Biochemist: Our target is the murein hydrolase activator NlpD from Betaproteobacteria: MAWAWPTEGKMTKGYSDSNKGIEISGRMGQPVLAAGDGKVVYSGAGLRGYGKLIIIKHNKTFLSAYAHNSQLLVKEGQTVKKGQKIAEMGNTDADQVKLHFEIRRYGKPVDPMQYLEHKS

The starting design is an antibody Fv: VH: QVQLVQSGAEVKKPGASVKVSCKASGYTYTNVYMHWVRQAPGQGLEWMGETSPQSGTTTYNEKFKGKATMTRDTSTSTAYMELSSLRSEDTAVYYCTIERDKDDALDYWGQGTLVTVSS VL: DIVMTQTPLSLSVTPGQPASISCRSSQSLQDLLGDNLHEWYLQKPGQSPKLLIYKVDNKSSGVPDRFSGSGSGTDFTLKISRVEAEDVGVYYCFQTFGKTLTFGQGTKLEIK

In silico complex, binder last:
Amino acid sequence: MAWAWPTEGKMTKGYSDSNKGIEISGRMGQPVLAAGDGKVVYSGAGLRGYGKLIIIKHNKTFLSAYAHNSQLLVKEGQTVKKGQKIAEMGNTDADQVKLHFEIRRYGKPVDPMQYLEHKS
Amino acid sequence: QVQLVQSGAEVKKPGASVKVSCKASGYTYTNVYMHWVRQAPGQGLEWMGETSPQSGTTTYNEKFKGKATMTRDTSTSTAYMELSSLRSEDTAVYYCTIERDKDDALDYWGQGTLVTVSS
Amino acid sequence: DIVMTQTPLSLSVTPGQPASISCRSSQSLQDLLGDNLHEWYLQKPGQSPKLLIYKVDNKSSGVPDRFSGSGSGTDFTLKISRVEAEDVGVYYCFQTFGKTLTFGQGTKLEIK
């Protein structure tokens, strides 16, 4: 599948042994978009450290996670399209306004930079 | 450098109360979970409760509801735990500890506060 | 509450030999992201507990390479490939999946 960037902004933290995804700075309320087609399998605040969180299952291989949102705009069970607005950026369970974005391959974190399309 | 510094040891009589403090030093961080853990003499660790950074709401281990009250003062980066109606069974070391953001791990621990309840 | 059961409760190990500690939870600790919310702590004599391993197999900063964690779902293992004298203490497993967070009973490791 082809992965789109989930939001605009500067990447402030990359994938590493201590960070399971990437972090992108932005403004409170800034649109957060689905990085690909899929089904929302979680929309809530029940995972510690993630704040208001969306998890999308794209296929049997891949999930994506969208953390620290101020507002969740989609519900568990909902089908979404790549580029669809699914949340608004926030700072829930975070020290600043940002998106923490993860890609999981068979449940394991992978470097999103190896999947996301080039920015121009 | 992050440190958690707890108030000193206390000796109390049954029926009294005690308030243990835990001051974060080296940085001010209102976006971390604060936890309290107890260890009775010669026993294992017991989780007592946590305070959410976002809501300020405490989730208590049911065993300690009505016994413990956890509060915080964000302006001084200090957490408090008050134990009421003390009994000899409340004799223990009480630790404060904080949870790292995305890792759900208790990365920094206070030195512990011994509370002794004896007649 | 999720019950965390450690085996053995006590170990006596010759220096340089391996050690293994098992932790079983009464229900799965796997969250929707696929993380198992399981940790290992060491409390050395006279000290506060220290984090060894979080999310099953991630070593905390400064933890020697001889320590490793594994497992998923309900079964988790801490291994020490070659025990050293400084490894003495009580090892606790811990879960953060449930509403009430719970430790195992502890495993005391001693040098034979």
């Amino acid at each position: 599948m082809a992965w789109a960037w989930p939001t605009e902004g500067k990447m402030t933290k990359g994938y590493s042994d201590s960070n399971k995804g990437i972090e992108i700075s932005g403004r409170m309320g800034q649109p957060v978009l689905a990085a690909g087609d899929g089904k929302v399998v979680y929309s809530g605040a029940g995972l510690r450290g993630y704040g208001k969180l969306i998890i999308i299952k794209h296929n049997k291989t891949f999930l994506s996670a969208y953390a620290h949102n101020s507002q969740l705009l989609v519900k568990e069970g909902q089908t979404v399209k790549k580029g669809q607005k699914i949340a608004e950026m926030g700072n829930t369970d975070a020290d600043q306004v940002k998106l923490h974005f993860e890609i999981r391959r068979y449940g394991k974190p992978v470097d999103p930079m190896q999947y996301l399309e080039h920015k121009s | 450098q992050v440190q958690l510094v707890q108030s000193g040891a206390e000796v109390k009589k049954p029926g009294a109360s005690v308030k243990v403090s835990c001051k974060a030093s080296g940085y001010t961080y209102t976006n971390v979970y604060m936890h309290w853990v107890r260890q009775a003499p010669g026993q294992g660790l017991e989780w007592m409760g946590e305070t959410s950074p976002q809501s300020g709401t405490t989730t208590y281990n049911e065993k300690f509801k009505g016994k413990a009250t956890m509060t915080r003062d964000t302006s001084t980066s200090t957490a408090y735990m008050e134990l009421s109606s003390l009994r000899s069974e409340d004799t223990a070391v009480y630790y404060c500890t904080i949870e790292r953001d995305k890792d759900d791990a208790l990365d920094y621990w206070g030195q512990g506060t011994l509370v002794t309840v004896s007649s | 509450d999720i019950v965390m059961t450690q085996t053995p409760l006590s170990l006596s190990v010759t220096p340089g030999q391996p050690a293994s500690i098992s932790c079983r939870s009464s229900q799965s600790l796997q969250d929707l992201l696929g993380d198992n919310l399981h940790e290992w702590y060491l409390q050395k004599p006279g000290q506060s507990p220290k984090l060894l391993i979080y999310k099953v197999d991630n070593k905390s900063s400064g933890v020697p390479d001889r320590f490793s964690g594994s497992g998923s779902g309900t079964d988790f293992t801490l291994k020490i490939s070659r025990v050293e004298a400084e490894d003495v203490g009580v090892y606790y497993c811990f879960q953060t999946f449930g509403k009430t967070l719970t430790f195992g009973q502890g495993t005391k490791l001693e040098i034979k």

How does it sit?

Structural biologist: All structures and binding effects here are predictions, so experiments might show otherwise. Numbering is sequential along each chain, with binder residues marked VH or VL. VH E50 and VH E99 form salt bridges with target R48, VH K102 with target E23, and VL D35 with target K20 and R104. VL L33 nestles against target L47, Y50 and I55, while VL L32 rests on target Y42.

Biochemist: How does VL L33Y compare with the starting design?

Structural biologist: It probably underperforms. Leucine fits against target L47, Y50 and I55, whereas the tyrosine variant cannot be placed reliably. The ring may be too bulky.

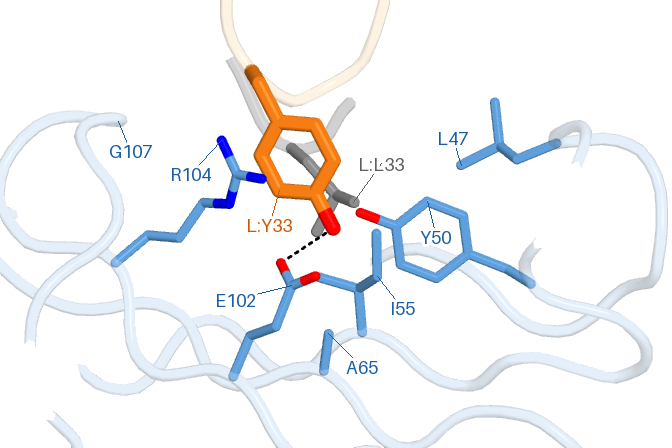
VL L33Y, old side chain gray and new orange, with target residues including L47, Y50 and I55 in blue. These views use one predicted model apiece and draw its polar contacts as dashes; the discussion ignores those that don't recur across predictions.

Biochemist: Quick check on VL L33I: gain, loss, or wash?

Structural biologist: A predicted loss, again with an uncertain pose. Isoleucine is just as greasy but branches nearer the backbone, suggesting that this patch selects for shape.

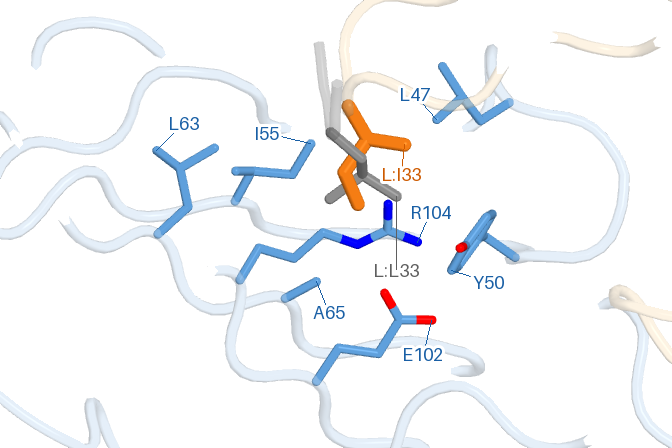
VL L33I near target L47, Y50, I55 and L63.

Biochemist: Does VL L32F help, hurt, or do neither?

Structural biologist: It is predicted to hurt. Leucine lies against target Y42. Phenylalanine could in principle stack there, but no dependable pose emerges, perhaps for lack of room.

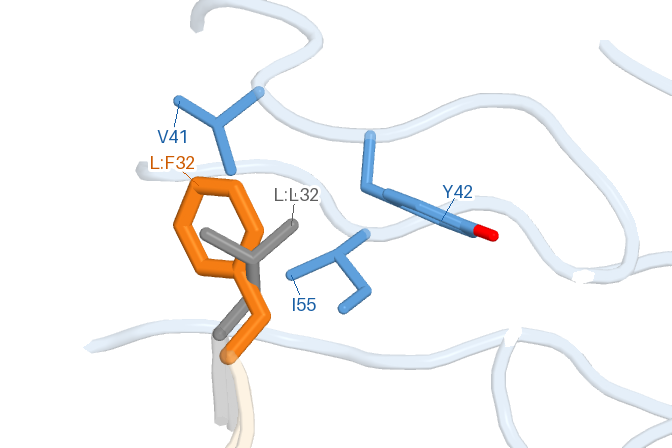
VL L32F beside target V41, Y42 and I55.

Biochemist: Does VL L101I cost us any binding?

Structural biologist: No, modelled binding holds. Leucine only grazes target R48 and isoleucine makes no lasting contact, so little seems at stake. The starting design remains the incumbent.

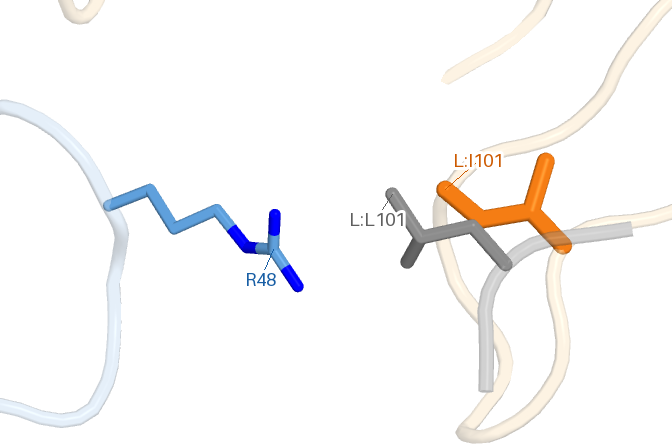
VL L101I near target R48.

Biochemist: Is the VH D101R variant worse than the incumbent?

Structural biologist: No, it is predicted to be far better, and becomes the incumbent. Neither side chain has a steady target contact, and target K20 loses both its salt bridge to VL D35 and its unfavorable closeness to VL K55. These contacts don't explain the gain, though a positive charge may suit nearby target D93.

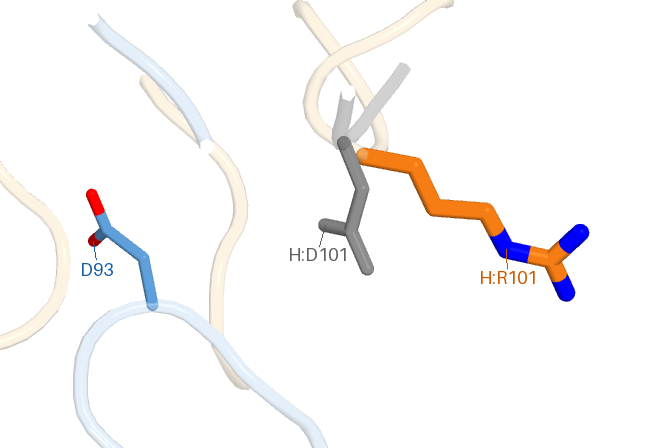
VH D101R near target D93.

Biochemist: How does VH Y33N measure up against the incumbent?

Structural biologist: It probably matches it, and isn't kept. The ring's contact with target R48 disappears, but VH R101 meets target A94 and VL L101 meets target R48, possibly compensating.

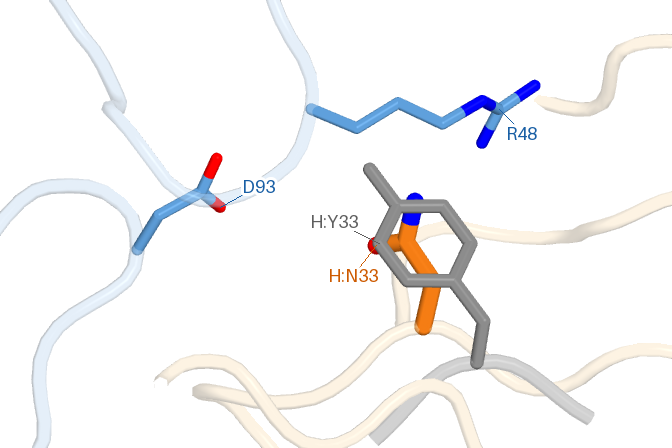
VH Y33N beside target R48 and D93.

Biochemist: VL D31T: gain, loss, or wash?

Structural biologist: A computed wash, so aspartate stays. Both residues merely brush target L47, and VH E99 loses some packing against target R48 without evident cost.

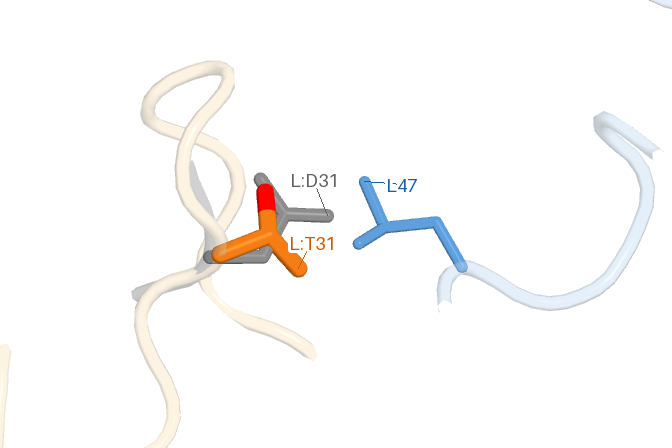
VL D31T near target L47.

Biochemist: How would you rate VH K102L?

Structural biologist: It hurts predicted binding. In the incumbent, lysine lies along target G49 and Y50 and hydrogen-bonds to target H100. Leucine holds none of these, plausibly because it lacks the reach and the amino group. Target K20 also returns to VL D35 and VL K55.

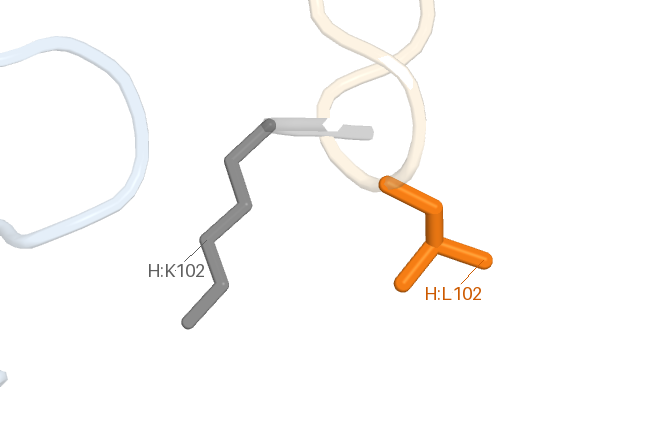
VH K102L, with the previous binder laid onto the variant's pose.

Biochemist: Is there a cost to VL K55F?

Structural biologist: Yes, a large predicted loss. Lysine only skims target Y50, whereas phenylalanine presses against target K20. The pose shifts and VH E99 loses its packing against target R48, so accommodating the ring may disturb the wider interface.

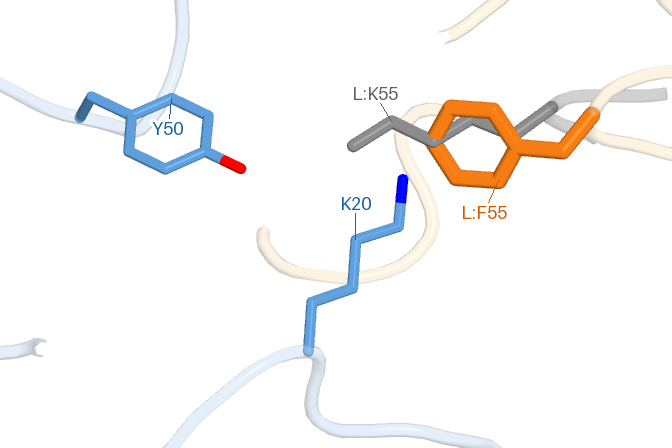
VL K55F beside target K20 and Y50.

Biochemist: Does VH E50Y bind worse than the incumbent?

Structural biologist: No, it is expected to bind better, and we carry it forward. It trades a salt bridge with target R48 for packing against that residue, and aromatic rings often suit arginine's flat guanidinium group. Meanwhile VH N31 reaches target D95, and VH Q54 touches target T92 and hydrogen-bonds to the backbone of target N91.

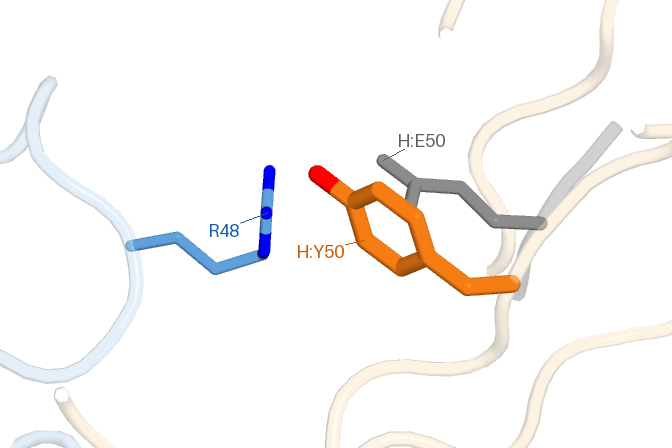
VH E50Y beside target R48.

Biochemist: How does VL Y54W compare?

Structural biologist: It probably matches the incumbent, which stays. Neither ring at this framework position steadily engages the target. A backbone hydrogen bond from VL L33 to target R104 goes, with no apparent penalty.

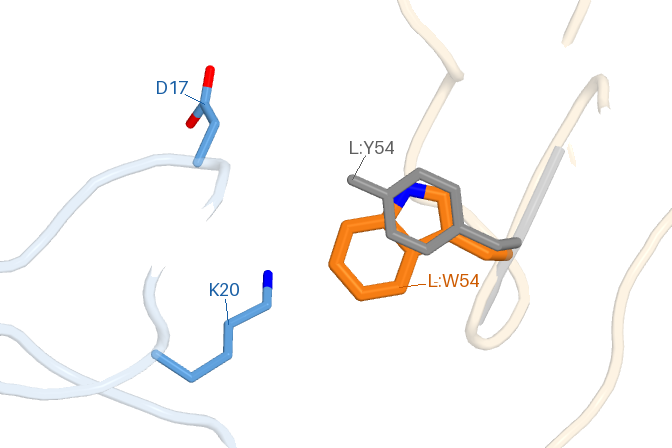
VL Y54W near target D17 and K20.

Biochemist: Is VL L33Q a gain, a loss, or a wash?

Structural biologist: A large predicted loss. The incumbent's leucine contacts target L47, Y50, I55 and R104, while the glutamine variant has no trustworthy placement. A polar amide presumably suits this largely hydrophobic patch poorly.

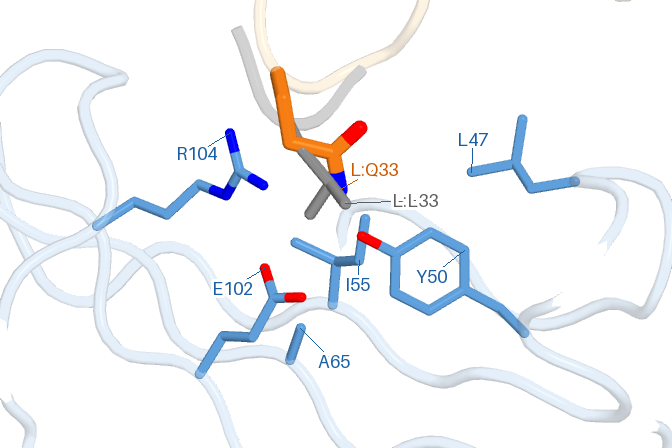
VL L33Q near target L47, Y50, I55 and R104.

Biochemist: Is VH K102T helpful, harmful, or neutral?

Structural biologist: Harmful, by prediction. Lysine now hydrogen-bonds to target H68 and the target G49 backbone, and lies against target Y50 and H100. Threonine, probably too short, keeps none of this. VH D103 gains a salt bridge with target K13, but VH R101 loses one it now has with target D93, and VH Q54 loses its hydrogen bonds to the target backbone.

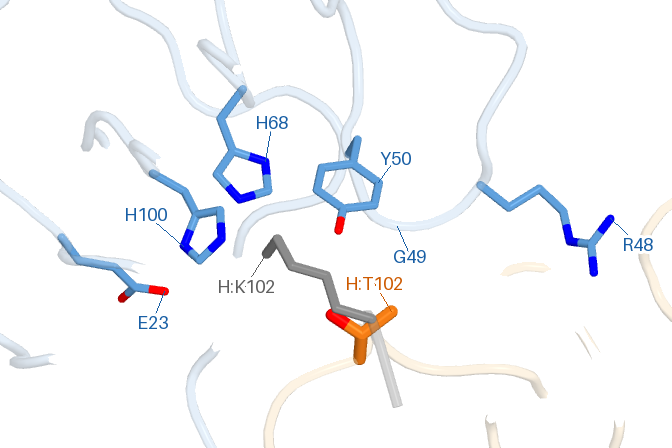
VH K102T near target G49, Y50, H68 and H100.

Biochemist: Do we give up anything with VL L33E?

Structural biologist: Yes, computed binding falls sharply. Leucine's snug fit gives way to an unresolved pose. Burying a carboxylate against target L47, Y50 and I55 is likely costly, even with target R104 nearby.

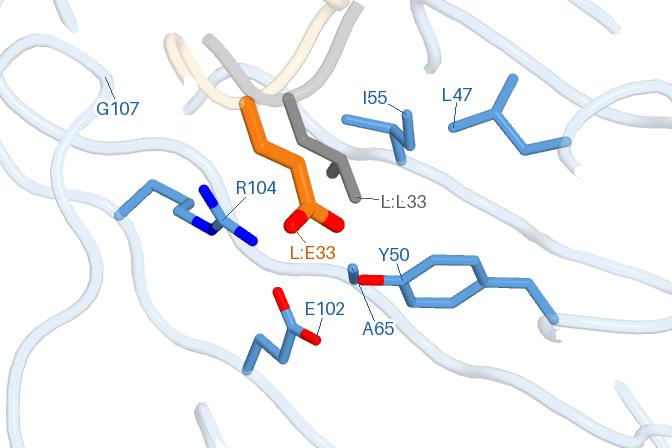
VL L33E laid onto the earlier design's pose, near target L47, Y50, I55 and R104.

Biochemist: Is VL D31N worse than the incumbent?

Structural biologist: No, it is modelled as better, and takes over. Both side chains only brush target L47, so the contacts don't explain it. Nor does removing the charge alone, since threonine makes no difference in an earlier background.

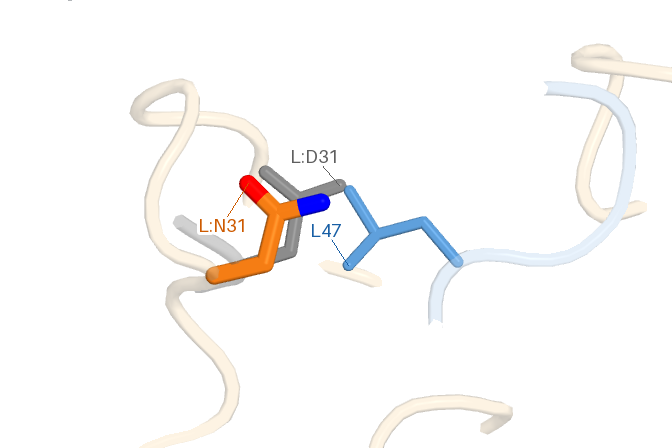
VL D31N near target L47.

Biochemist: How does VH Y50D fare against the incumbent?

Structural biologist: It probably underperforms. Aspartate replaces the ring's packing with a salt bridge to target R48. Both acids tried here trail tyrosine, suggesting that covering this arginine is worth more than giving it another charged partner.

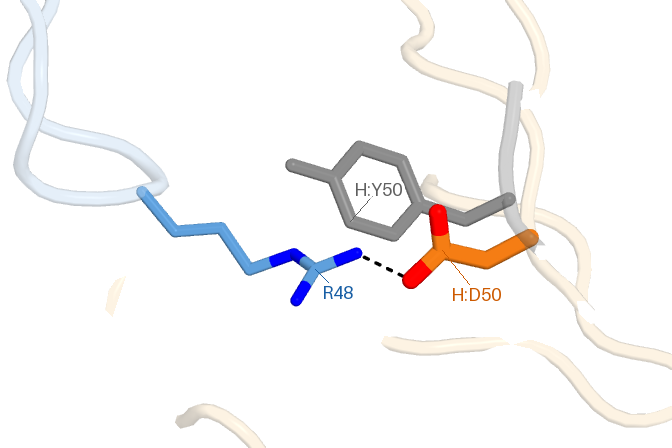
VH Y50D beside target R48.

Biochemist: Gain, loss, or wash for VH Y33V?

Structural biologist: A predicted loss. Tyrosine now lies against target R48 and D93, hydrogen-bonding to the latter and to the target G49 backbone. Valine holds no contact, and VH Q54 and VH R101 lose some of theirs. Asparagine is tolerated in an earlier background, so the ring may matter more once this network forms.

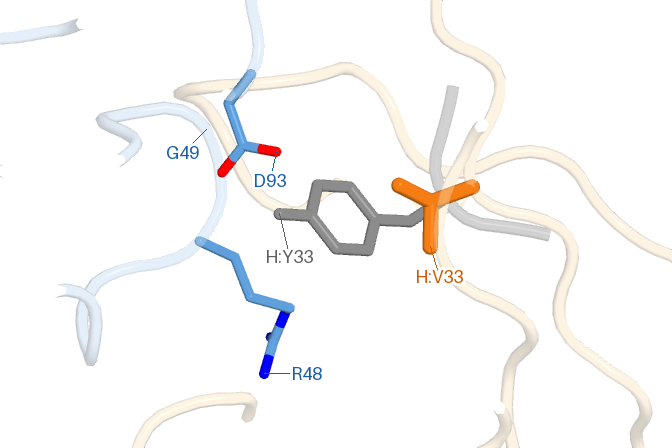
VH Y33V near target R48, G49 and D93.

Biochemist: Which design comes out best overall?

Structural biologist: The one with the mutations VH E50Y, VH D101R and VL D31N. It is predicted to bind far better than the start, with a confidently modelled interface: VH: QVQLVQSGAEVKKPGASVKVSCKASGYTYTNVYMHWVRQAPGQGLEWMGYTSPQSGTTTYNEKFKGKATMTRDTSTSTAYMELSSLRSEDTAVYYCTIERRKDDALDYWGQGTLVTVSS VL: DIVMTQTPLSLSVTPGQPASISCRSSQSLQNLLGDNLHEWYLQKPGQSPKLLIYKVDNKSSGVPDRFSGSGSGTDFTLKISRVEAEDVGVYYCFQTFGKTLTFGQGTKLEIK

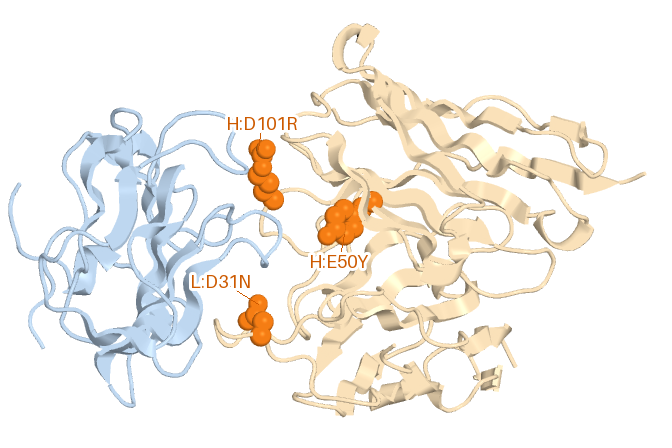
The final complex, target pale blue and binder pale orange, with side chains that differ from the start as orange spheres.

Biochemist: What does this target want from a binder?

Structural biologist: The predictions favor leucine at VL 33 against target L47, Y50 and I55, and leucine at VL 32 against target Y42. Around target R48, they favor tyrosines at VH 33 and VH 50, alongside the salt bridge from VH E99, which no variant tests. They also favor long, positive side chains in the VH CDR3 loop: arginine at VH 101, which ends up paired with target D93, and lysine at VH 102, reaching target G49, H68 and H100. Asparagine is preferred at VL 31, for unclear reasons.

They argue against rings at VL 32 or VL 55, acids at VH 50, valine at VH 33, and shorter, uncharged residues at VH 102. Every replacement tried at VL 33 lowers predicted binding, with glutamine and glutamate the most damaging.